User: What surface does this nanobody cover on cytidine deaminase from Methanospirillum lacunae?
Target: MPDQVSIEAQNNSYCPYSHFKVGAALLTANGAVFTGANVENVIYGSSVTAAEVAVYKAVSEGEQTFSAIAVMSSGGDFAYPCGSDRQKISEFGLDTRVVVSNGSEMKVTTIRDLLPNSFGPTDLA
Starting binder: QVQLQESGGGTVQPGGSLKLSCSAAPESFSRLQTVGWFRQAPGQEREFVAGILKGFGLTYYADSVKGRFTISRDNAMNAVYLQMNSVKAEDTAVYYCAADRDVTWPPDEGAYDYWGQGTQVTVSS

Predicted structure:
């Protein structure tokens, strides 16, 4: 049985509409891990993603330098961060690794690869 | 400086089991994020066997060992284990522990900065 932080996080998912559990774990440069799970809302568009929760938790605790974020889903589909989440994560660096897993397969990339030609803080210099 | 120590190698009959251990000093182990096992049979190139992203607890395996081998971590013992079950003659090799301080991908030799000395596993009747 794998001991996966993002698997544990998805167990706290609130997903009564999609039944699609997503968990995330954000690893900061200091080695701290912040978890998140998706929280759905009956009003479409008011839902929050697992990655959002993890990022907001880390930043609200004063951690702004990220090493990697892992996103885990149930049901055989990968739960890549959406474009909005990619942008939110990219605010803190394009070299942040993105690890996605569906429980049987794993893929690893970077925010840089997910957001080619992205607009970031260095574009405002 | 990280020094990895493998142990648990030896001779085992086909269909049997063996548990390998990879450990480091507590201070060194705590800084590792990627740990994996490689193996090299005589006349063959070194190949990836199994890995773990330690901070996330996410595990991954070469196709040749899926369902037979399990990688796990034990932070209290500052160790990573490879449980080898249902071993086959083709599992005979020197097994190396490898590690890195970052989350690394893909799981090839270049992804790991630190290597152990290797431990021999021999599967024979």
């Amino acid at each position: 049985m794998p001991d996966q932080v993002s698997i544990e996080a998805q167990n706290n998912s609130y997903c009564p509409y999609s039944h699609f559990k997503v968990g995330a774990a954000l690893l900061t440069a200091n080695g701290a891990v912040f978890t998140g799970a998706n929280v759905e809302n009956v009003i479409y568009g008011s839902s929050v993603t697992a990655a959002e929760v993890a990022v907001y938790k880390a930043v609200s605790e004063g951690e702004q330098t990220f090493s990697a974020i892992a996103v885990m889903s149930s049901g055989g589909d990968f739960a890549y961060p959406c474009g909005s989440d990619r942008q939110k994560i990219s605010e803190f660096g394009l070299d942040t690794r993105v690890v996605v897993s569906n429980g049987s397969e794993m893929k690893v990339t970077t925010i840089r690869d997910l957001l080619p030609n992205s607009f970031g803080p260095t574009d405002l210099a | 400086q990280v020094q990895l120590q493998e142990s648990g190698g030896g001779t085992v009959q086909p269909g049997g089991s063996l548990k390998l251990s990879c450990s480091a000093a507590p201070e060194s182990f705590s800084r590792l994020q990627t740990v994996g096992w490689f193996r090299q049979a005589p006349g063959q190139e070194r190949e990836f066997v199994a890995g773990i992203l330690k901070g996330f607890g996410l595990t991954y395996y070469a196709d040749s060992v899926k369902g037979r081998f399990t990688i796990s971590r034990d932070n209290a013992m500052n160790a990573v284990y490879l449980q080898m079950n249902s071993v086959k003659a083709e599992d005979t090799a020197v097994y190396y522990c490898a590690a890195d301080r970052d989350v690394t991908w893909p799981p090839d030799e270049g992804a790991y900065d630190y290597w152990g000395q290797g431990t021999q596993v021999t599967v024979s009747s």

Advisor: A mostly hydrophobic patch of target strands, including Leu27, Ala68, Val99, Met106 and Val108, bordered by Arg97 and the N-terminal segment. All structures and effects here are predicted, not measured. Numbering is sequential along each chain, and the parent is the best binder so far.

User: Does the variant with glutamine in place of Leu58 and tyrosine in place of both Val103 and Trp105 bind less well than the parent?

Advisor: Yes, far less well, as predicted. Leu58 in CDR2 and Trp105 in CDR3 flank the target's Met106, while Val103 meets its Ala68 and Arg97. No reliable pose emerges, so disrupted packing is only an inference.

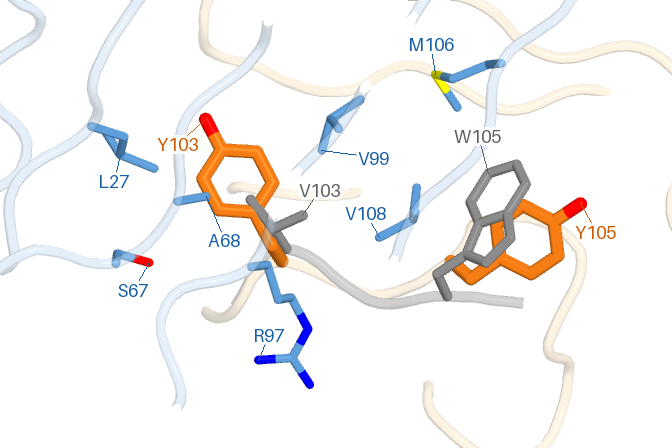
Tyr103 and Tyr105 (orange, old side chains gray) overlaid on the parent's pose near target Arg97 and Met106 (blue). Here and below, any dashes link polar atoms that lie close in one sampled model; only those that persist from model to model count as bonds in the text.

User: I might order valine in place of Leu53 with isoleucine in place of Tyr60. Better or worse?

Advisor: Much worse, by prediction. Both original CDR2 residues touch the target's Met106, and Leu53 also reaches Val99. Shorter side chains may fall short, though their placement is uncertain.

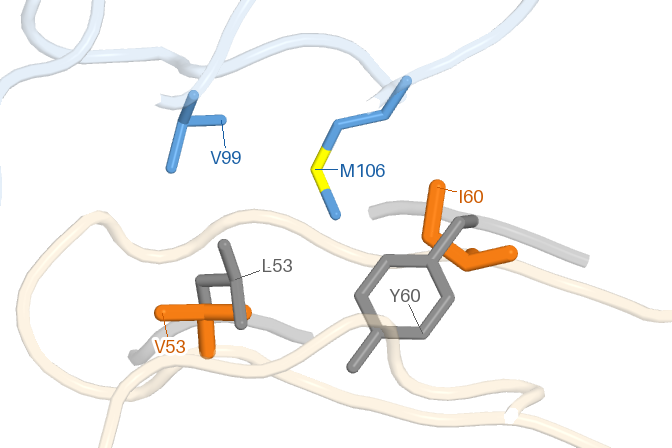
Val53 and Ile60 with target Val99 and Met106.

User: Before I order valine in place of both Gln33 and Trp105, plus phenylalanine in place of Tyr60, does that hurt?

Advisor: Yes, predicted binding suffers. Gln33 in CDR1 rests on the target's Leu27, and Trp105 covers its Met106 and Val108. Valine offers less surface, but no dependable pose confirms that explanation.

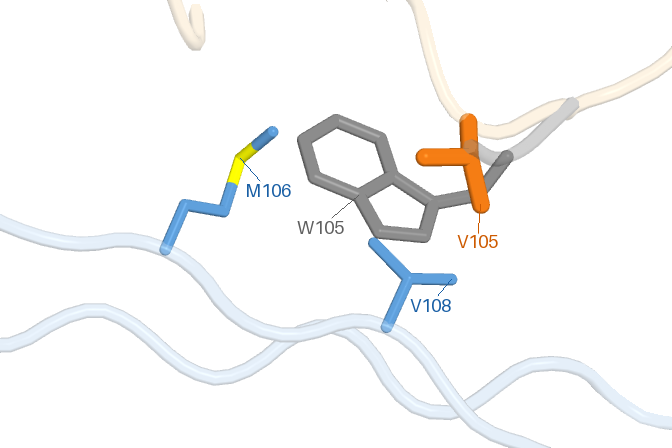
Val105 overlaid on the parent's pose near target Met106 and Val108.

User: Is tyrosine in place of Leu58, with serine in place of Thr59, harmful or helpful?

Advisor: Harmful, in the model. Leu58 lies against the target's Gln4 and Met106, whereas Thr59 only grazes its Pro2. A ring might crowd that space; the new contacts are unresolved.

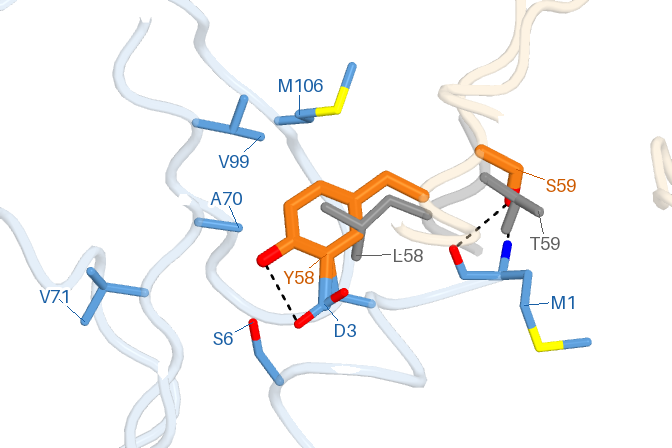
Tyr58 and Ser59 with target Asp3, Ser6 and Met106.

User: Do tryptophan in place of Leu53, isoleucine in place of Phe56 and leucine in place of Tyr60 weaken binding?

Advisor: Yes, a large drop is predicted. Phe56 in CDR2 nestles among the target's Ala25, Leu27, Ala68, Ile69 and Ala70, with a backbone-to-backbone hydrogen bond to Val5. Isoleucine may underfill that site and tryptophan crowd its own, but neither is reliably placed.

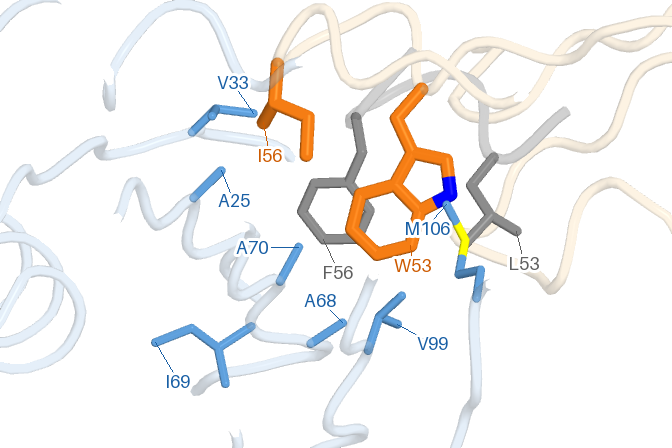
Ile56 and Trp53 with target Ala25, Ala70 and Val99.

User: Would valine in place of Leu53, methionine in place of Phe56 and threonine in place of Leu58 be a better or worse order?

Advisor: Far worse, as computed, with no settled pose. All three side chains shrink, plausibly loosening CDR2's hold from the target's Ala25 across to Met106.

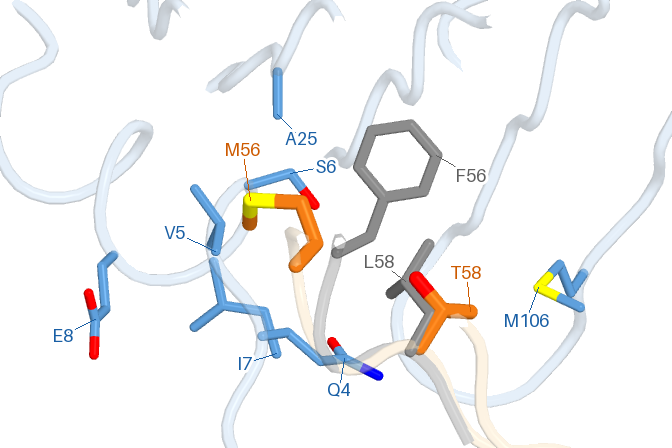
Met56 and Thr58 overlaid on the parent's pose near target Gln4, Ala25 and Met106.

User: Before ordering, does threonine in place of Leu53 with leucine in place of Tyr60 hurt?

Advisor: Yes, predicted binding suffers greatly. Threonine would bring a hydroxyl toward the target's nonpolar Val99 and Met106, a likely mismatch, although the pose is unclear.

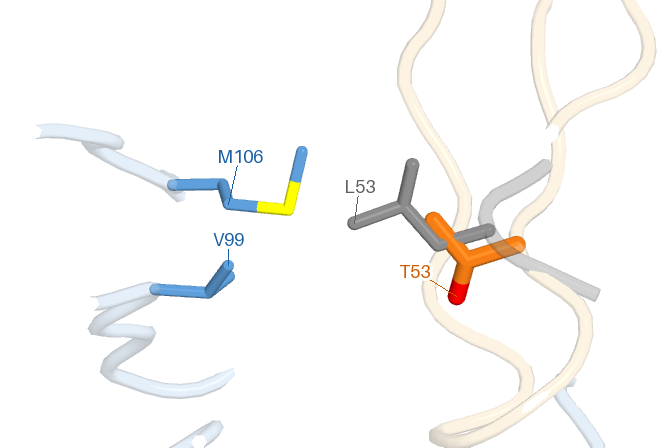
Thr53 overlaid on the parent's pose near target Val99 and Met106.

User: Are lysine in place of Leu53, arginine in place of Leu58 and asparagine in place of Tyr60 harmful or helpful?

Advisor: Very harmful, by prediction, and no convincing complex forms. Three side chains around the target's Met106 become charged or more polar, and burying those probably costs favorable contact with water.

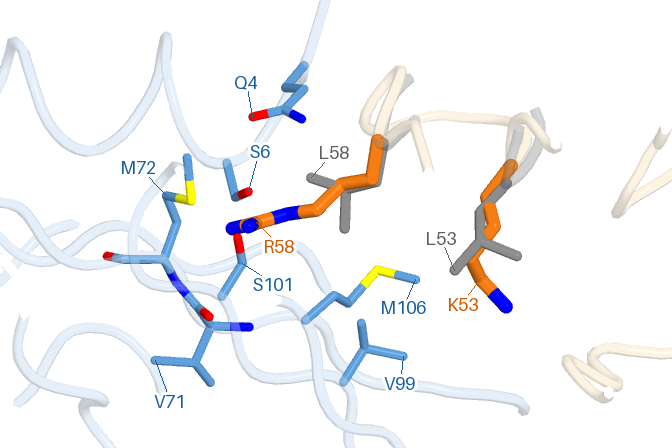
Arg58 and Lys53 overlaid on the parent's pose near target Val99 and Met106.

User: Does the variant with tyrosine in place of Gly57, glutamine in place of Leu58 and isoleucine in place of Trp105 bind less well?

Advisor: Yes, the computed loss is large. Gly57 skims the target's Pro2, Asp3 and Gln4, perhaps leaving little room for a ring. Two hydrophobic contacts change too, and the uncertain pose cannot separate the causes.

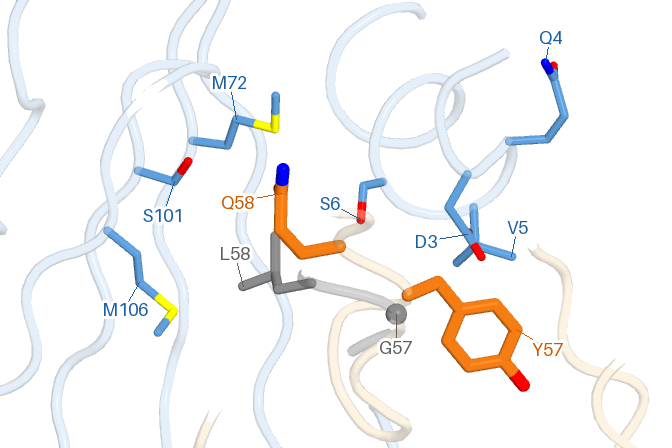
Gln58 and Tyr57 with target Asp3, Gln4 and Met106.

User: I'm considering isoleucine in place of Leu53, methionine in place of Phe56 and tyrosine in place of Gly57. Better or worse?

Advisor: Much worse, in the model, with no trustworthy pose. The replacements could all pack against nonpolar surface, which suggests that shape matters in CDR2 too.

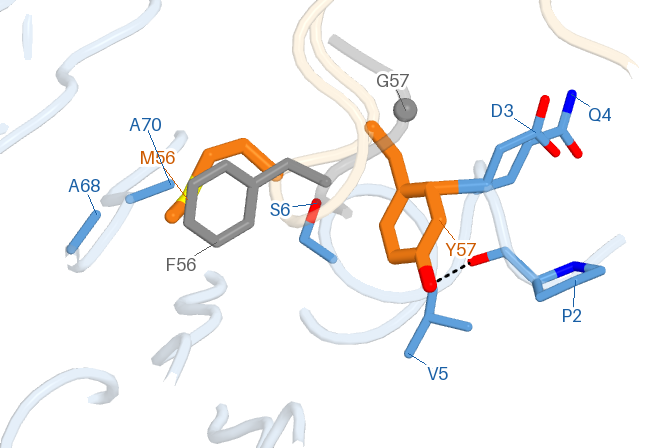
Met56 and Tyr57 with target Gln4, Val5 and Ala70.

User: Before methionine in place of Phe56 and asparagine in place of Thr59 go on my order, do they hurt?

Advisor: Yes, predicted binding falls. Thr59 hardly contacts the target, so losing the flat ring near the target's Leu27 and Ala70 is the likelier cause, though the new contacts are uncertain.

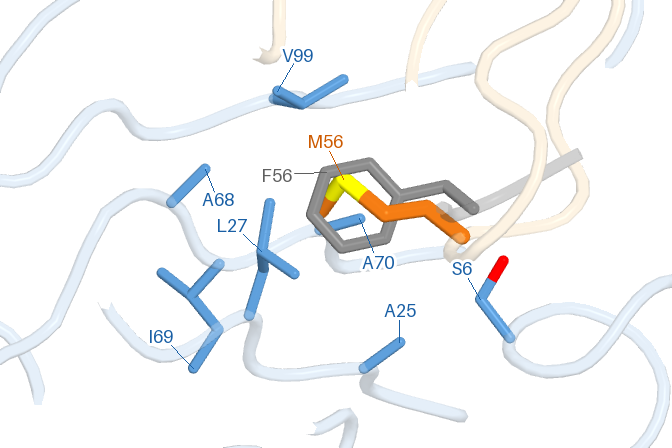
Met56 with target Ala25, Leu27 and Ala70.

User: Is arginine in place of both Tyr60 and Thr104, with aspartate in place of Trp105, harmful or helpful?

Advisor: Helpful, as predicted, making this the new parent. Arg60 trades packing on the target's Met106 for a hydrogen bond to its backbone. Asp105 touches only target Val108, while the binder's Pro106 now meets Met106. Thr104 merely brushed the target's Arg97; Arg104 puts a like charge beside it, so contacts only partly explain the gain.

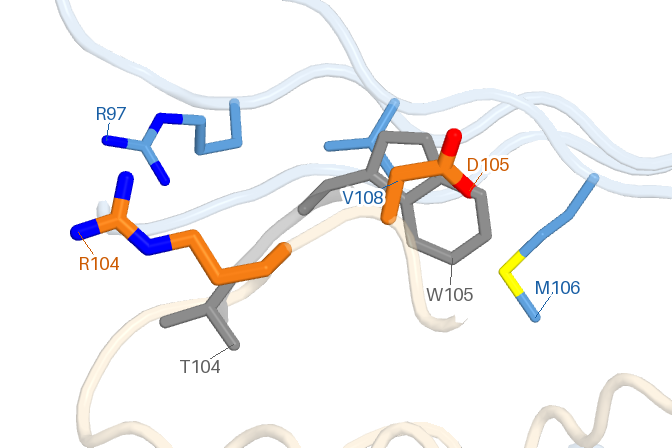
Asp105 and Arg104 with target Arg97, Met106 and Val108.

User: Does methionine in place of Arg60, with phenylalanine in place of Asp105, bind less well than this parent?

Advisor: No, it is predicted to bind better, and both mutations carry forward. Met60 gives up the hydrogen bond and packs against the target's Met106. Phe105 keeps the contact with target Val108, which plausibly suits a nonpolar ring better than a carboxylate.

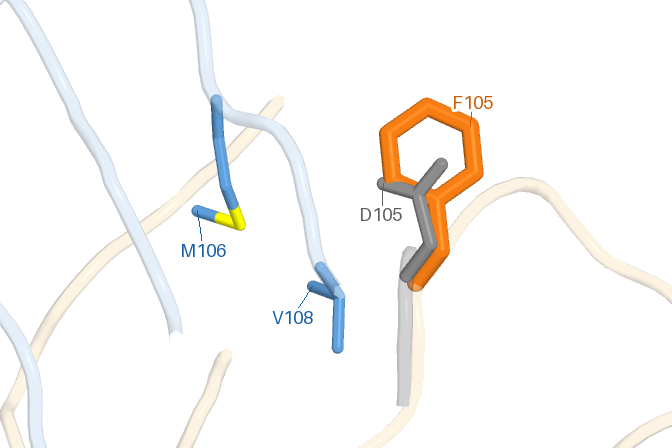
Phe105 with target Met106 and Val108.

User: Should I expect better or worse from ordering glutamate in place of Leu58, isoleucine in place of Val103 and tyrosine in place of Phe105?

Advisor: Far worse, by prediction. The mutations add charge by the target's Gln4, bulk by its Ala68 and a hydroxyl by its Val108. Without a credible pose, any could be responsible.

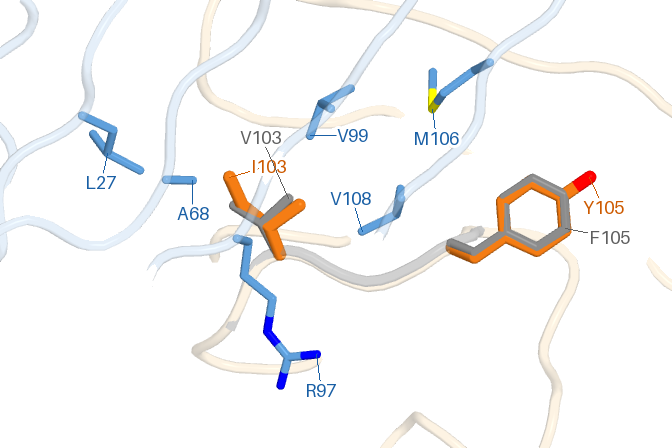
Ile103 and Tyr105 overlaid on the parent's pose near target Ala68, Arg97 and Val108.

User: Before I order alanine in place of Gly55, tyrosine in place of Met60 and glycine in place of Ala111, do they hurt?

Advisor: No, they help in the model, and all are kept. Gly55 only brushed the target's Val5 and Val33, whereas Ala55 packs against its Leu27. Tyr60 reaches target Glu105 as well as Met106. Position 111 makes no lasting contact either way. The added packing may outweigh a lost salt bridge between binder Asp102 and target Arg97.

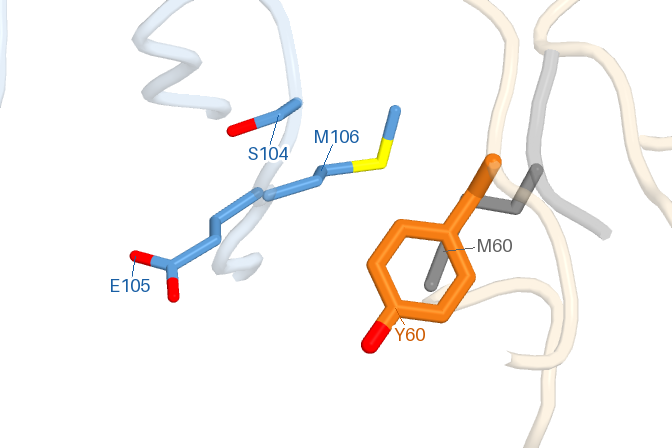
Tyr60 with target Ser104, Glu105 and Met106.

User: Which design is best overall?

Advisor: That one, predicted to bind far better than the start, with moderate confidence in its interface. Its net changes are Ala55, Arg104, Phe105 and Gly111.
Final binder: QVQLQESGGGTVQPGGSLKLSCSAAPESFSRLQTVGWFRQAPGQEREFVAGILKAFGLTYYADSVKGRFTISRDNAMNAVYLQMNSVKAEDTAVYYCAADRDVRFPPDEGGYDYWGQGTQVTVSS

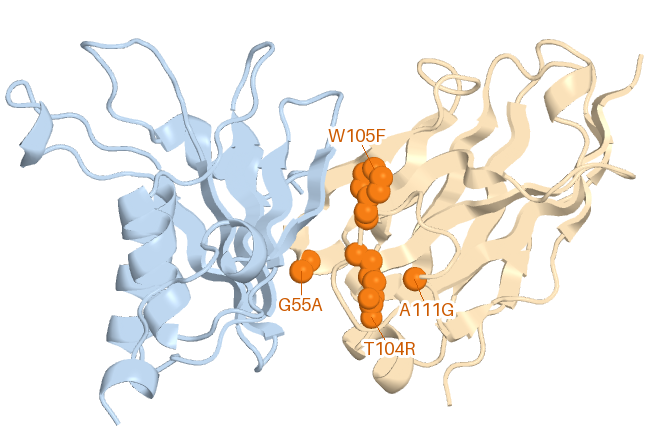
The final complex, with the target pale blue, the binder pale orange and changed side chains as orange spheres.

User: What does this target want from a binder?

Advisor: The predictions favor a closely fitted hydrophobic CDR2: Phe56's ring by the target's Ala25 and Ala70, Leu53 on its Val99 and Met106, Leu58 by its Gln4, and little Ala55 on its Leu27. In CDR3 they favor compact Val103, whose backbone hydrogen-bonds to target Arg97, and Phe105 over target Met106 and Val108. Positions 60 and 105 accept varied chemistry in some combinations, with aromatics in the best design.

Avoid replacing Leu53, Phe56, Leu58 or Val103, or putting bulk at Gly57, since every such variant is predicted to bind worse. No mutation appears alone, so these preferences remain inferences.